Student: Which surface does this antibody Fv cover on its target, the acid stress-induced BolA-like protein IbaG/YrbA from Pleionea mediterranea?

The target sequence: MAPEEIKQILEQAFDGADVAADGDGSHFKVRLVSETFDGLRPVKKQQMVYQVLNDHIKSGAIHALSIETYTPQEWEKASKLQLG

The starting design: VH: EVQLQESGPSLVKPSQTLSLTCSVTGDSITSRQWSWIRKFPGNKLEYMGYIGRKGETFYHPSLKSRISITRDTSKNQHYLQLSSVTTEDTATYYCANRYMDYWGEGTLVTVSA VL: DIVLTQSPATLSVTPGDSVSLSCRASQSVLMFLHWYQQKSHESPRLLIKYEDVLESGIPSRFSGSGSGTDFTLSINSVETEDFGMYFCQQSRTKLLTFGGGTKLEIK

Structure prediction before any mutation:
């Protein structure tokens, strides 16, 4: 399974989200920036992403998944720290 | 606090274009996605579509040939245009953000000869 | 389109009663199910988002539960200001859809 396929699945489920995906075919890292995460606790945000990808995790197409979730405001702050 | 207010005519004749404005205060319209929703007589709600942060749009398939959602970032406003209206388009029209936690007050539009 | 079916259409209760309102989806919406209240001459107000998350400023007597296709809004000890229409809404798909509503009215 390619990172681009995961990116497309997440973009369809979280319409309007900024999605980045990377990986080696079995271990994947995703970052989602979406207004849908506003006011949600971290566990809830991860559950939402996990449910969207659940069929691929069950099938073994995704062996390991690392998830980062941000609101646009959180990502603005986090991206500035990375650049600074 | 984000606030939304609809404005436009309350009466539109059949075959004309319904044009509504949503004025947004308390946030920049480029920071969120914005939606239009209507409520028909009988309390049926219909999601009409949205405009995204980069100006991309999505429209209800049944409206796609008649609807346009646009924005003017300098005025902090977004707009609904619905062409070729009929009496079936009589409804209360609301603007909201994409995820509908902020709503305007709504405006009743009657389509009548 | 995902069809949301709400029941009952009308629920008549006395203030102080506890009630449950049902929403059933024609296919799974995962946890992407939300609840709104709309009182007469007011705009809809978001109560519960993503199945069970209480929106800021909403009284704790409101709660949400459910799974995939079957969802419940519960009101513990209904107050007089709670009477009005209640709608469920799904965001699993780009085309957002609403249920037909349940009217909560005074007995």
């Amino acid at each position: 399974m390619a990172p681009e396929e995961i990116k497309q699945i997440l973009e369809q489920a979280f319409d309007g989200a900024d999605v980045a995906a990377d990986g080696d075919g079995s271990h994947f890292k995703v970052r989602l920036v979406s207004e849908t995460f506003d006011g949600l606790r971290p566990v809830k945000k991860q559950q939402m992403v996990y449910q969207v990808l659940n069929d691929h995790i069950k099938s073994g197409a995704i062996h390991a998944l690392s998830i980062e979730t941000y609101t646009p405001q959180e990502w603005e702050k986090a991206s500035k720290l990375q650049l600074g | 606090e984000v606030q939304l207010q609809e404005s436009g005519p309350s009466l539109v004749k059949p075959s004309q274009t319904l044009s509504l404005t949503c004025s947004v205060t308390g946030d920049s319209i480029t920071s969120r996605q914005w939606s239009w929703i209507r409520k028909f007589p009988g309390n049926k709600l219909e999601y009409m579509g949205y405009i995204g942060r980069k100006g991309e749009t999505f429209y209800h398939p049944s409206l796609k040939s008649r609807i346009s959602i646009t924005r003017d970032t300098s005025k902090n406003q977004h707009y609904l245009q619905l062409s070729s209206v009929t009496t079936e388009d009589t409804a209360t029209y609301y603007c909201a953000n994409r995820y509908m936690d902020y709503w305007g007050e709504g405006t009743l539009v009657t389509v009548s000869a | 389109d995902i069809v949301l079916t709400q029941s009952p259409a009308t629920l008549s209760v006395t203030p102080g009663d506890s009630v449950s309102l049902s929403c059933r989806a024609s296919q799974s919406v995962l946890m992407f199910l939300h609840w709104y209240q709309q009182k007469s001459h007011e705009s809809p107000r978001l109560l519960i988002k993503y199945e069970d998350v209480l929106e800021s400023g909403i009284p704790s007597r409101f709660s949400g539960s459910g799974s995939g296709t079957d969802f419940t809004l519960s009101i513990n000890s209904v107050e007089t200001e709670d009477f009005g229409m209640y709608f469920c809404q799904q965001s699993r798909t780009k085309l957002l859809t609403f249920g037909g509503g349940t009217k909560l009215e005074i007995k």

Tutor: It covers a helical face that includes Lys44, Met48 and Val52, along with nearby acidic residues such as Asp15, Glu35 and Asp38. All structures and binding changes here are computed, with no measurement to confirm them. HC and LC mark the antibody's heavy and light chains, each numbered sequentially, and unmarked residues are the target's.

Student: What does LC Phe32Leu do in CDR-L1?

Tutor: This variant underperforms the start in silico by a wide margin. The phenylalanine rests against Phe14, Met48 and Val52, whereas with leucine the complex cannot be modelled reliably. Leucine is hydrophobic too, but probably lacks the breadth to cover that patch.

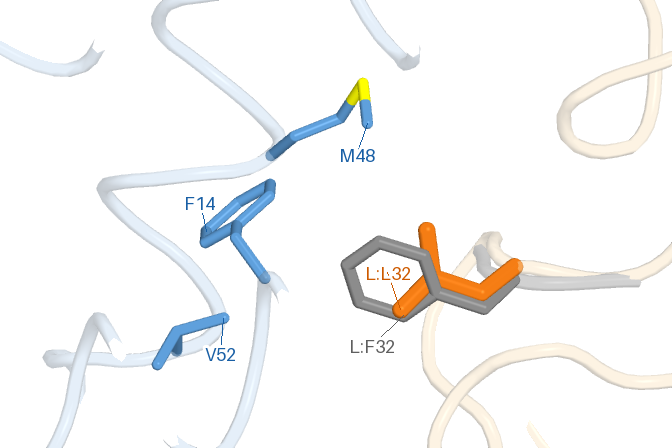
LC Phe32Leu is overlaid on the earlier pose beside Phe14, Met48 and Val52, with the old side chain gray, the new one orange and target residues blue. Throughout, dashed lines are the polar contacts of just the one model drawn; only those that persist from model to model count as bonds in the text.

Student: And HC Tyr99Phe + LC Phe32Leu?

Tutor: The pair also underperforms badly in silico. HC Tyr99, in CDR-H3, hydrogen-bonds to the Asp15 backbone and lies against Thr36, and phenylalanine lacks its hydroxyl. No dependable pose emerges, but LC Phe32Leu does that alone, so the hydroxyl's value stays unknown.

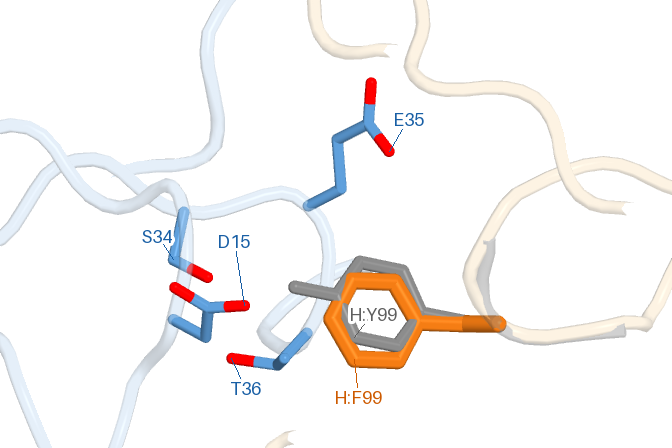
HC Tyr99Phe is overlaid on the earlier pose near Asp15, Ser34, Glu35 and Thr36.

Student: How about LC Asp52Gly, in CDR-L2?

Tutor: It underperforms in silico. The aspartate forms a salt bridge with Lys44, while glycine makes no lasting contact. Losing that charge pair is the likely cost, though glycine may also loosen the loop.

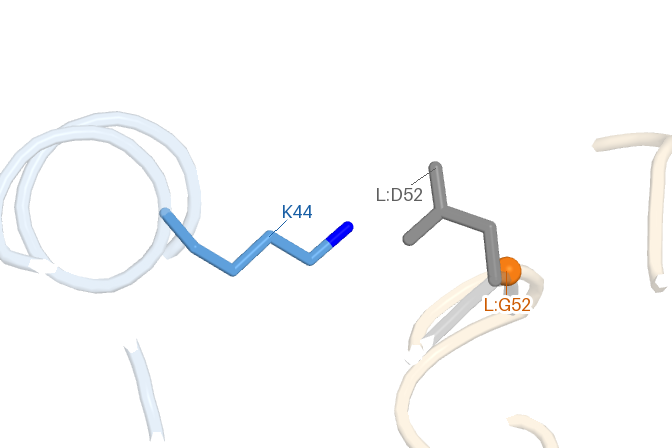
LC Asp52Gly is shown with Lys44.

Student: What happens with LC Met31Thr + LC Asp52Gln?

Tutor: In silico, it underperforms the start. LC Met31, in CDR-L1, stretches across Lys44, Gln47, Met48 and Gln51. Threonine is much shorter, and neutral glutamine cannot replace the salt bridge to Lys44. Either could matter, but the variant's pose is too uncertain to assign new contacts.

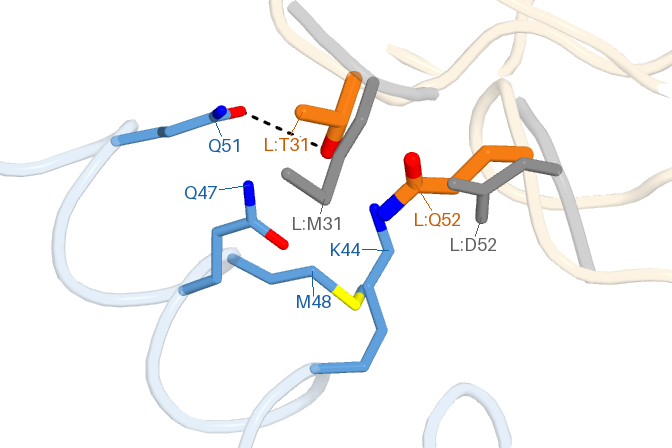
LC Met31Thr + LC Asp52Gln is shown with Lys44, Gln47, Met48 and Gln51.

Student: What about HC Gly52Arg, in CDR-H2?

Tutor: It outperforms the start in silico and becomes the working design. Glycine has no stable contact here, while arginine reaches Asp15 and forms a salt bridge. A long, positive side chain seems to put an idle position to use.

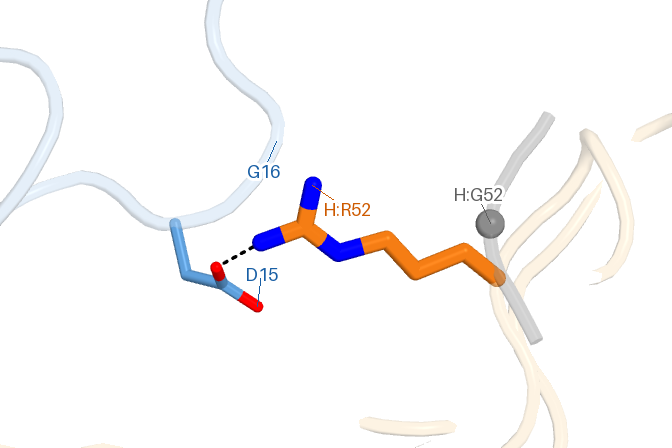
HC Gly52Arg is shown with Asp15 and Gly16.

Student: How does LC Lys94Arg, in CDR-L3, compare?

Tutor: It ties with the working design in silico and is not kept. The lysine now simply leans on Asp15. Arginine does the same and adds a salt bridge, while LC Tyr50 picks up contact with Thr36. With Asp15 already paired, another bridge may add little.

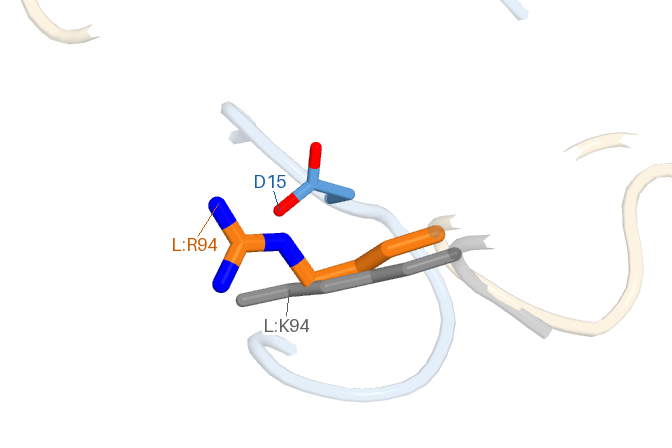
LC Lys94Arg is shown with Asp15.

Student: And HC Gln33Asp, in CDR-H1?

Tutor: That one underperforms in silico. Glutamine only grazes Asp15 and Glu35, whereas aspartate puts a negative charge close to Glu35. Repulsion plausibly outweighs the contacts gained elsewhere, by HC Arg98 with Asp15 and HC Tyr99 with Glu35.

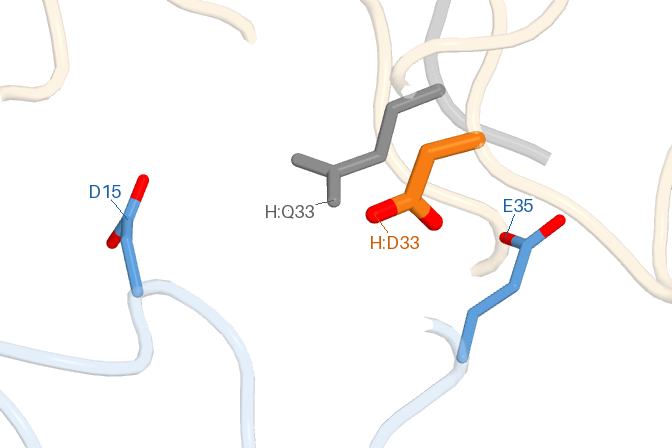
HC Gln33Asp is shown with Asp15 and Glu35.

Student: What comes of HC Tyr99Glu + LC Tyr50His?

Tutor: Together they outperform the working design in silico, and both are carried forward. HC position 99 gives up its hydrogen bond to the Asp15 backbone and its contact with Thr36, settling against Glu35 instead. In CDR-L2, histidine preserves the tyrosine's contacts with Leu40 and Met48 and its backbone hydrogen bond to Lys44, then adds a hydrogen bond to the Thr36 backbone. A compact ring with polar nitrogens may suit this partly oily spot, but neither mutation is tested alone, so neither can take the credit.

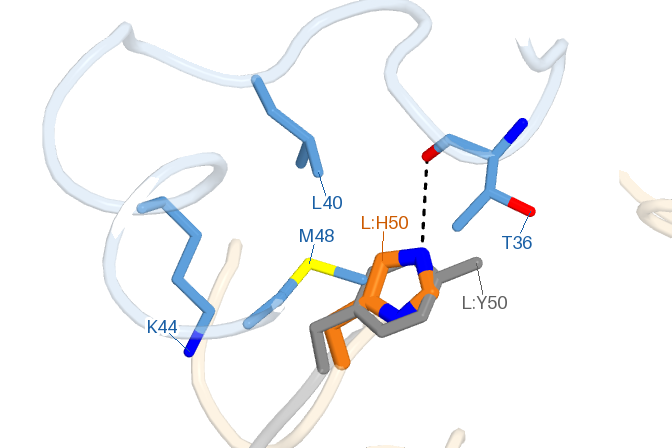
LC Tyr50His is shown with Thr36, Leu40, Lys44 and Met48.

Student: What does HC Asp101Lys do in CDR-H3?

Tutor: It comes out level in silico, so the aspartate stays. Lysine replaces a like-charge encounter with Asp38 by a salt bridge. HC Arg32 also bridges to Glu35, LC Lys49 meets Leu40, and LC His50 gains a hydrogen bond to Thr36. These favorable-looking contacts leave the tie unexplained.

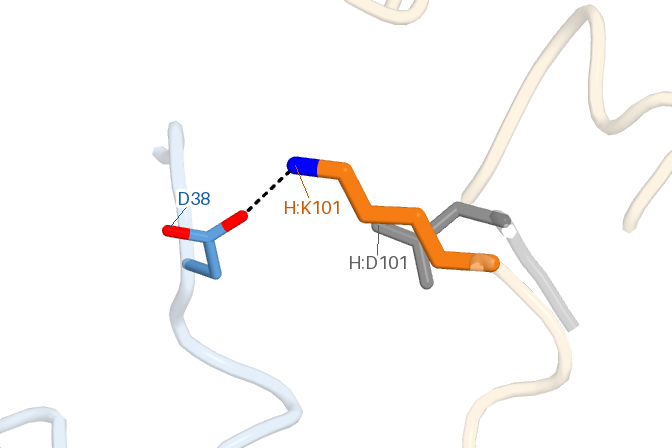
HC Asp101Lys is shown with Asp38.

Student: And LC Arg92Lys, in CDR-L3?

Tutor: Performance in silico is essentially unchanged, and arginine remains. It just brushes Ala13, while lysine has no persistent contact, so that light touch appears dispensable.

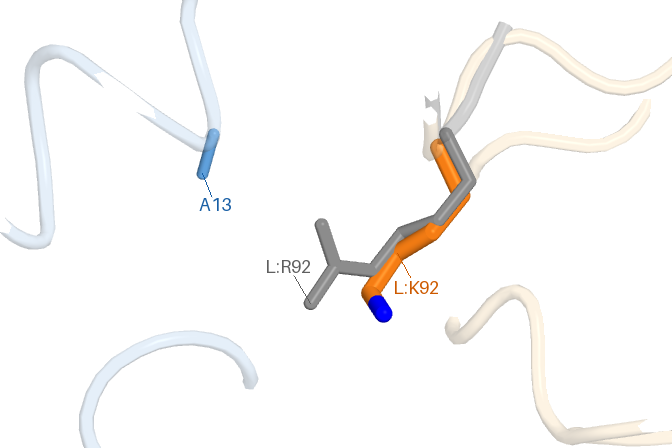
LC Arg92Lys is shown with Ala13.

Student: What about LC Arg92Gln at the same position?

Tutor: Glutamine underperforms in silico. It loses the touch on Ala13 just as lysine does, so contacts do not account for the difference. Only glutamine removes the positive charge, which suggests a longer-range attraction to the target's acidic residues.

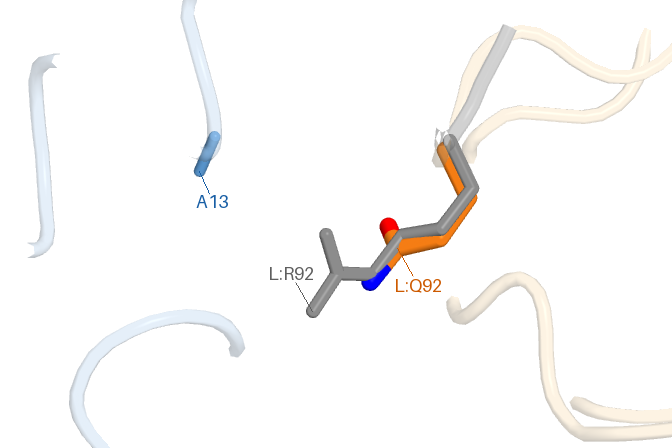
LC Arg92Gln is shown with Ala13.

Student: How does LC Val53Ile fare in CDR-L2?

Tutor: It underperforms sharply in silico. Both side chains sit against Leu40 and Lys44, so the contacts give no explanation. One possibility is that the extra carbon crowds a snug fit.

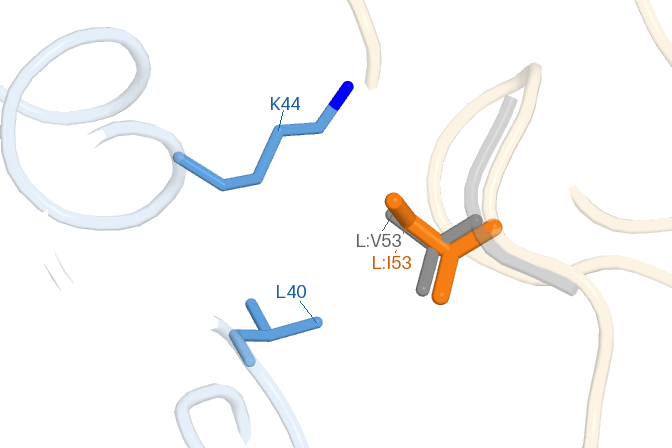
LC Val53Ile is shown with Leu40 and Lys44.

Student: And HC Glu99Gln?

Tutor: The result in silico is a draw, and glutamate is retained. Both residues lie against Glu35. Their shapes are nearly identical, so the negative charge seems neither needed nor especially costly here.

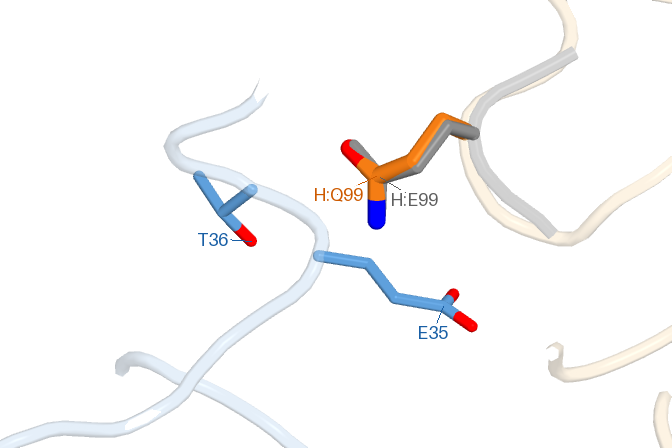
HC Glu99Gln is shown with Glu35 and Thr36.

Student: What does HC Tyr50Val do in CDR-H2?

Tutor: This variant outperforms in silico and takes over as the working design. Tyrosine presses on Asp15 and hydrogen-bonds to it, while valine scarcely reaches it. However, HC Gln33 gains a hydrogen bond to the Asp15 backbone. Removing the bulky ring may give neighboring side chains room to settle around that aspartate.

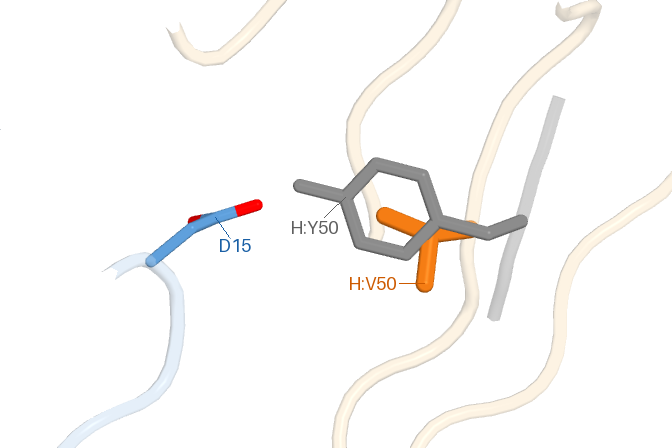
HC Tyr50Val is shown with Asp15.

Student: How about HC Arg53Thr, in the same loop?

Tutor: Against the working design, it underperforms in silico. Arginine lies against Pro72, whereas the short threonine loses that contact and only skims Glu35. Reach, positive charge near an acidic surface, or both may be what is missing.

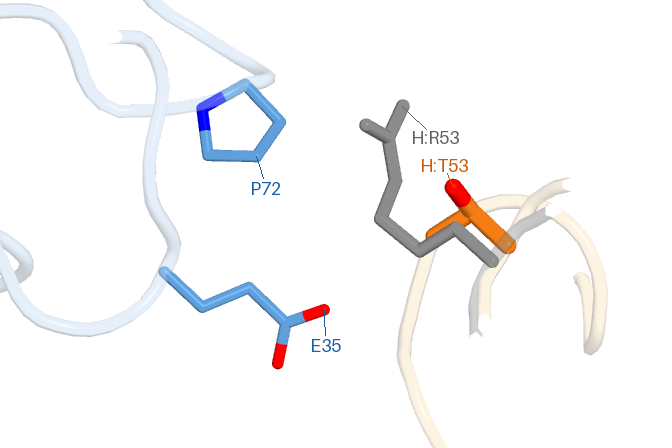
HC Arg53Thr is shown with Glu35 and Pro72.

Student: And HC Arg53Trp + HC Glu99Thr?

Tutor: The combination underperforms heavily in silico. Tryptophan keeps the Pro72 contact and adds one with Glu35, but carries no charge. In the working design, HC Glu99 now touches Glu35 and Thr36 and hydrogen-bonds to Thr36, and threonine retains only the Glu35 contact. HC Gln33 also loses its bond to the Asp15 backbone. The two mutations' effects cannot be separated, though touching Pro72 is evidently not enough to rescue the pair.

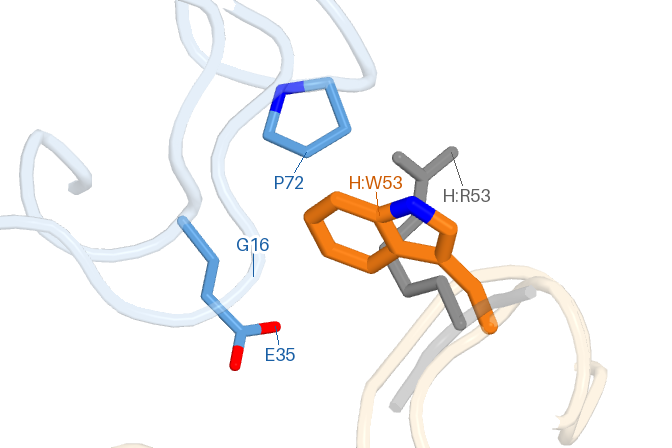
HC Arg53Trp is shown with Gly16, Glu35 and Pro72.

Student: Which design comes out best overall?

Tutor: The one carrying HC Tyr50Val + HC Gly52Arg + HC Tyr99Glu + LC Tyr50His. It far outperforms the start in silico, and its interface is predicted with confidence.

Its sequence: VH: EVQLQESGPSLVKPSQTLSLTCSVTGDSITSRQWSWIRKFPGNKLEYMGVIRRKGETFYHPSLKSRISITRDTSKNQHYLQLSSVTTEDTATYYCANREMDYWGEGTLVTVSA VL: DIVLTQSPATLSVTPGDSVSLSCRASQSVLMFLHWYQQKSHESPRLLIKHEDVLESGIPSRFSGSGSGTDFTLSINSVETEDFGMYFCQQSRTKLLTFGGGTKLEIK

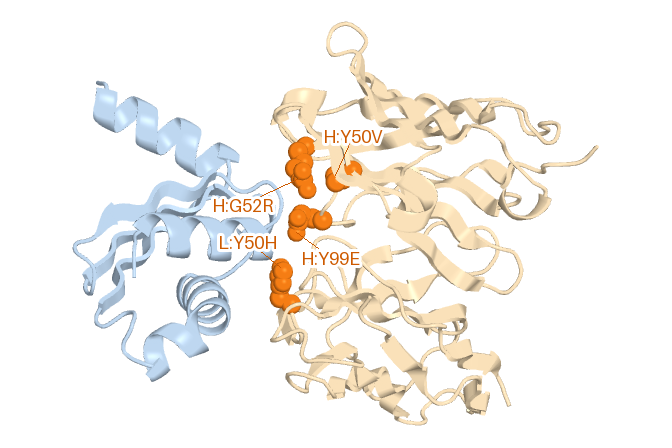
The whole final complex is shown with the target pale blue, the binder pale orange and side chains that differ from the start as orange spheres.

Student: So what does this target want from a binder?

Tutor: On the helical face, the predictions favor close hydrophobic packing: an aromatic ring at LC Phe32 over Phe14, Met48 and Val52, and a small branched side chain at LC Val53 against Leu40 and Lys44. They also favor an acid at LC Asp52 to pair with Lys44. LC Met31 spans the helix and LC His50 bonds to Thr36, though the evidence for each comes only from paired mutations.

Around the acidic surface, they favor long, positive side chains, with HC Arg52 joining HC Arg98 on Asp15, HC Arg53 reaching Pro72, and arginine or lysine at LC position 92. Compact HC Val50 is preferred to tyrosine beside Asp15, and HC position 99 accepts glutamate or glutamine.

The predictions argue against shrinking LC Phe32, enlarging LC Val53, placing an acid at HC position 33 beside Glu35, or stripping the charge from LC Asp52, LC Arg92 or HC Arg53. An added salt bridge is no guarantee either, since those from LC position 94 and HC position 101 bring no predicted gain.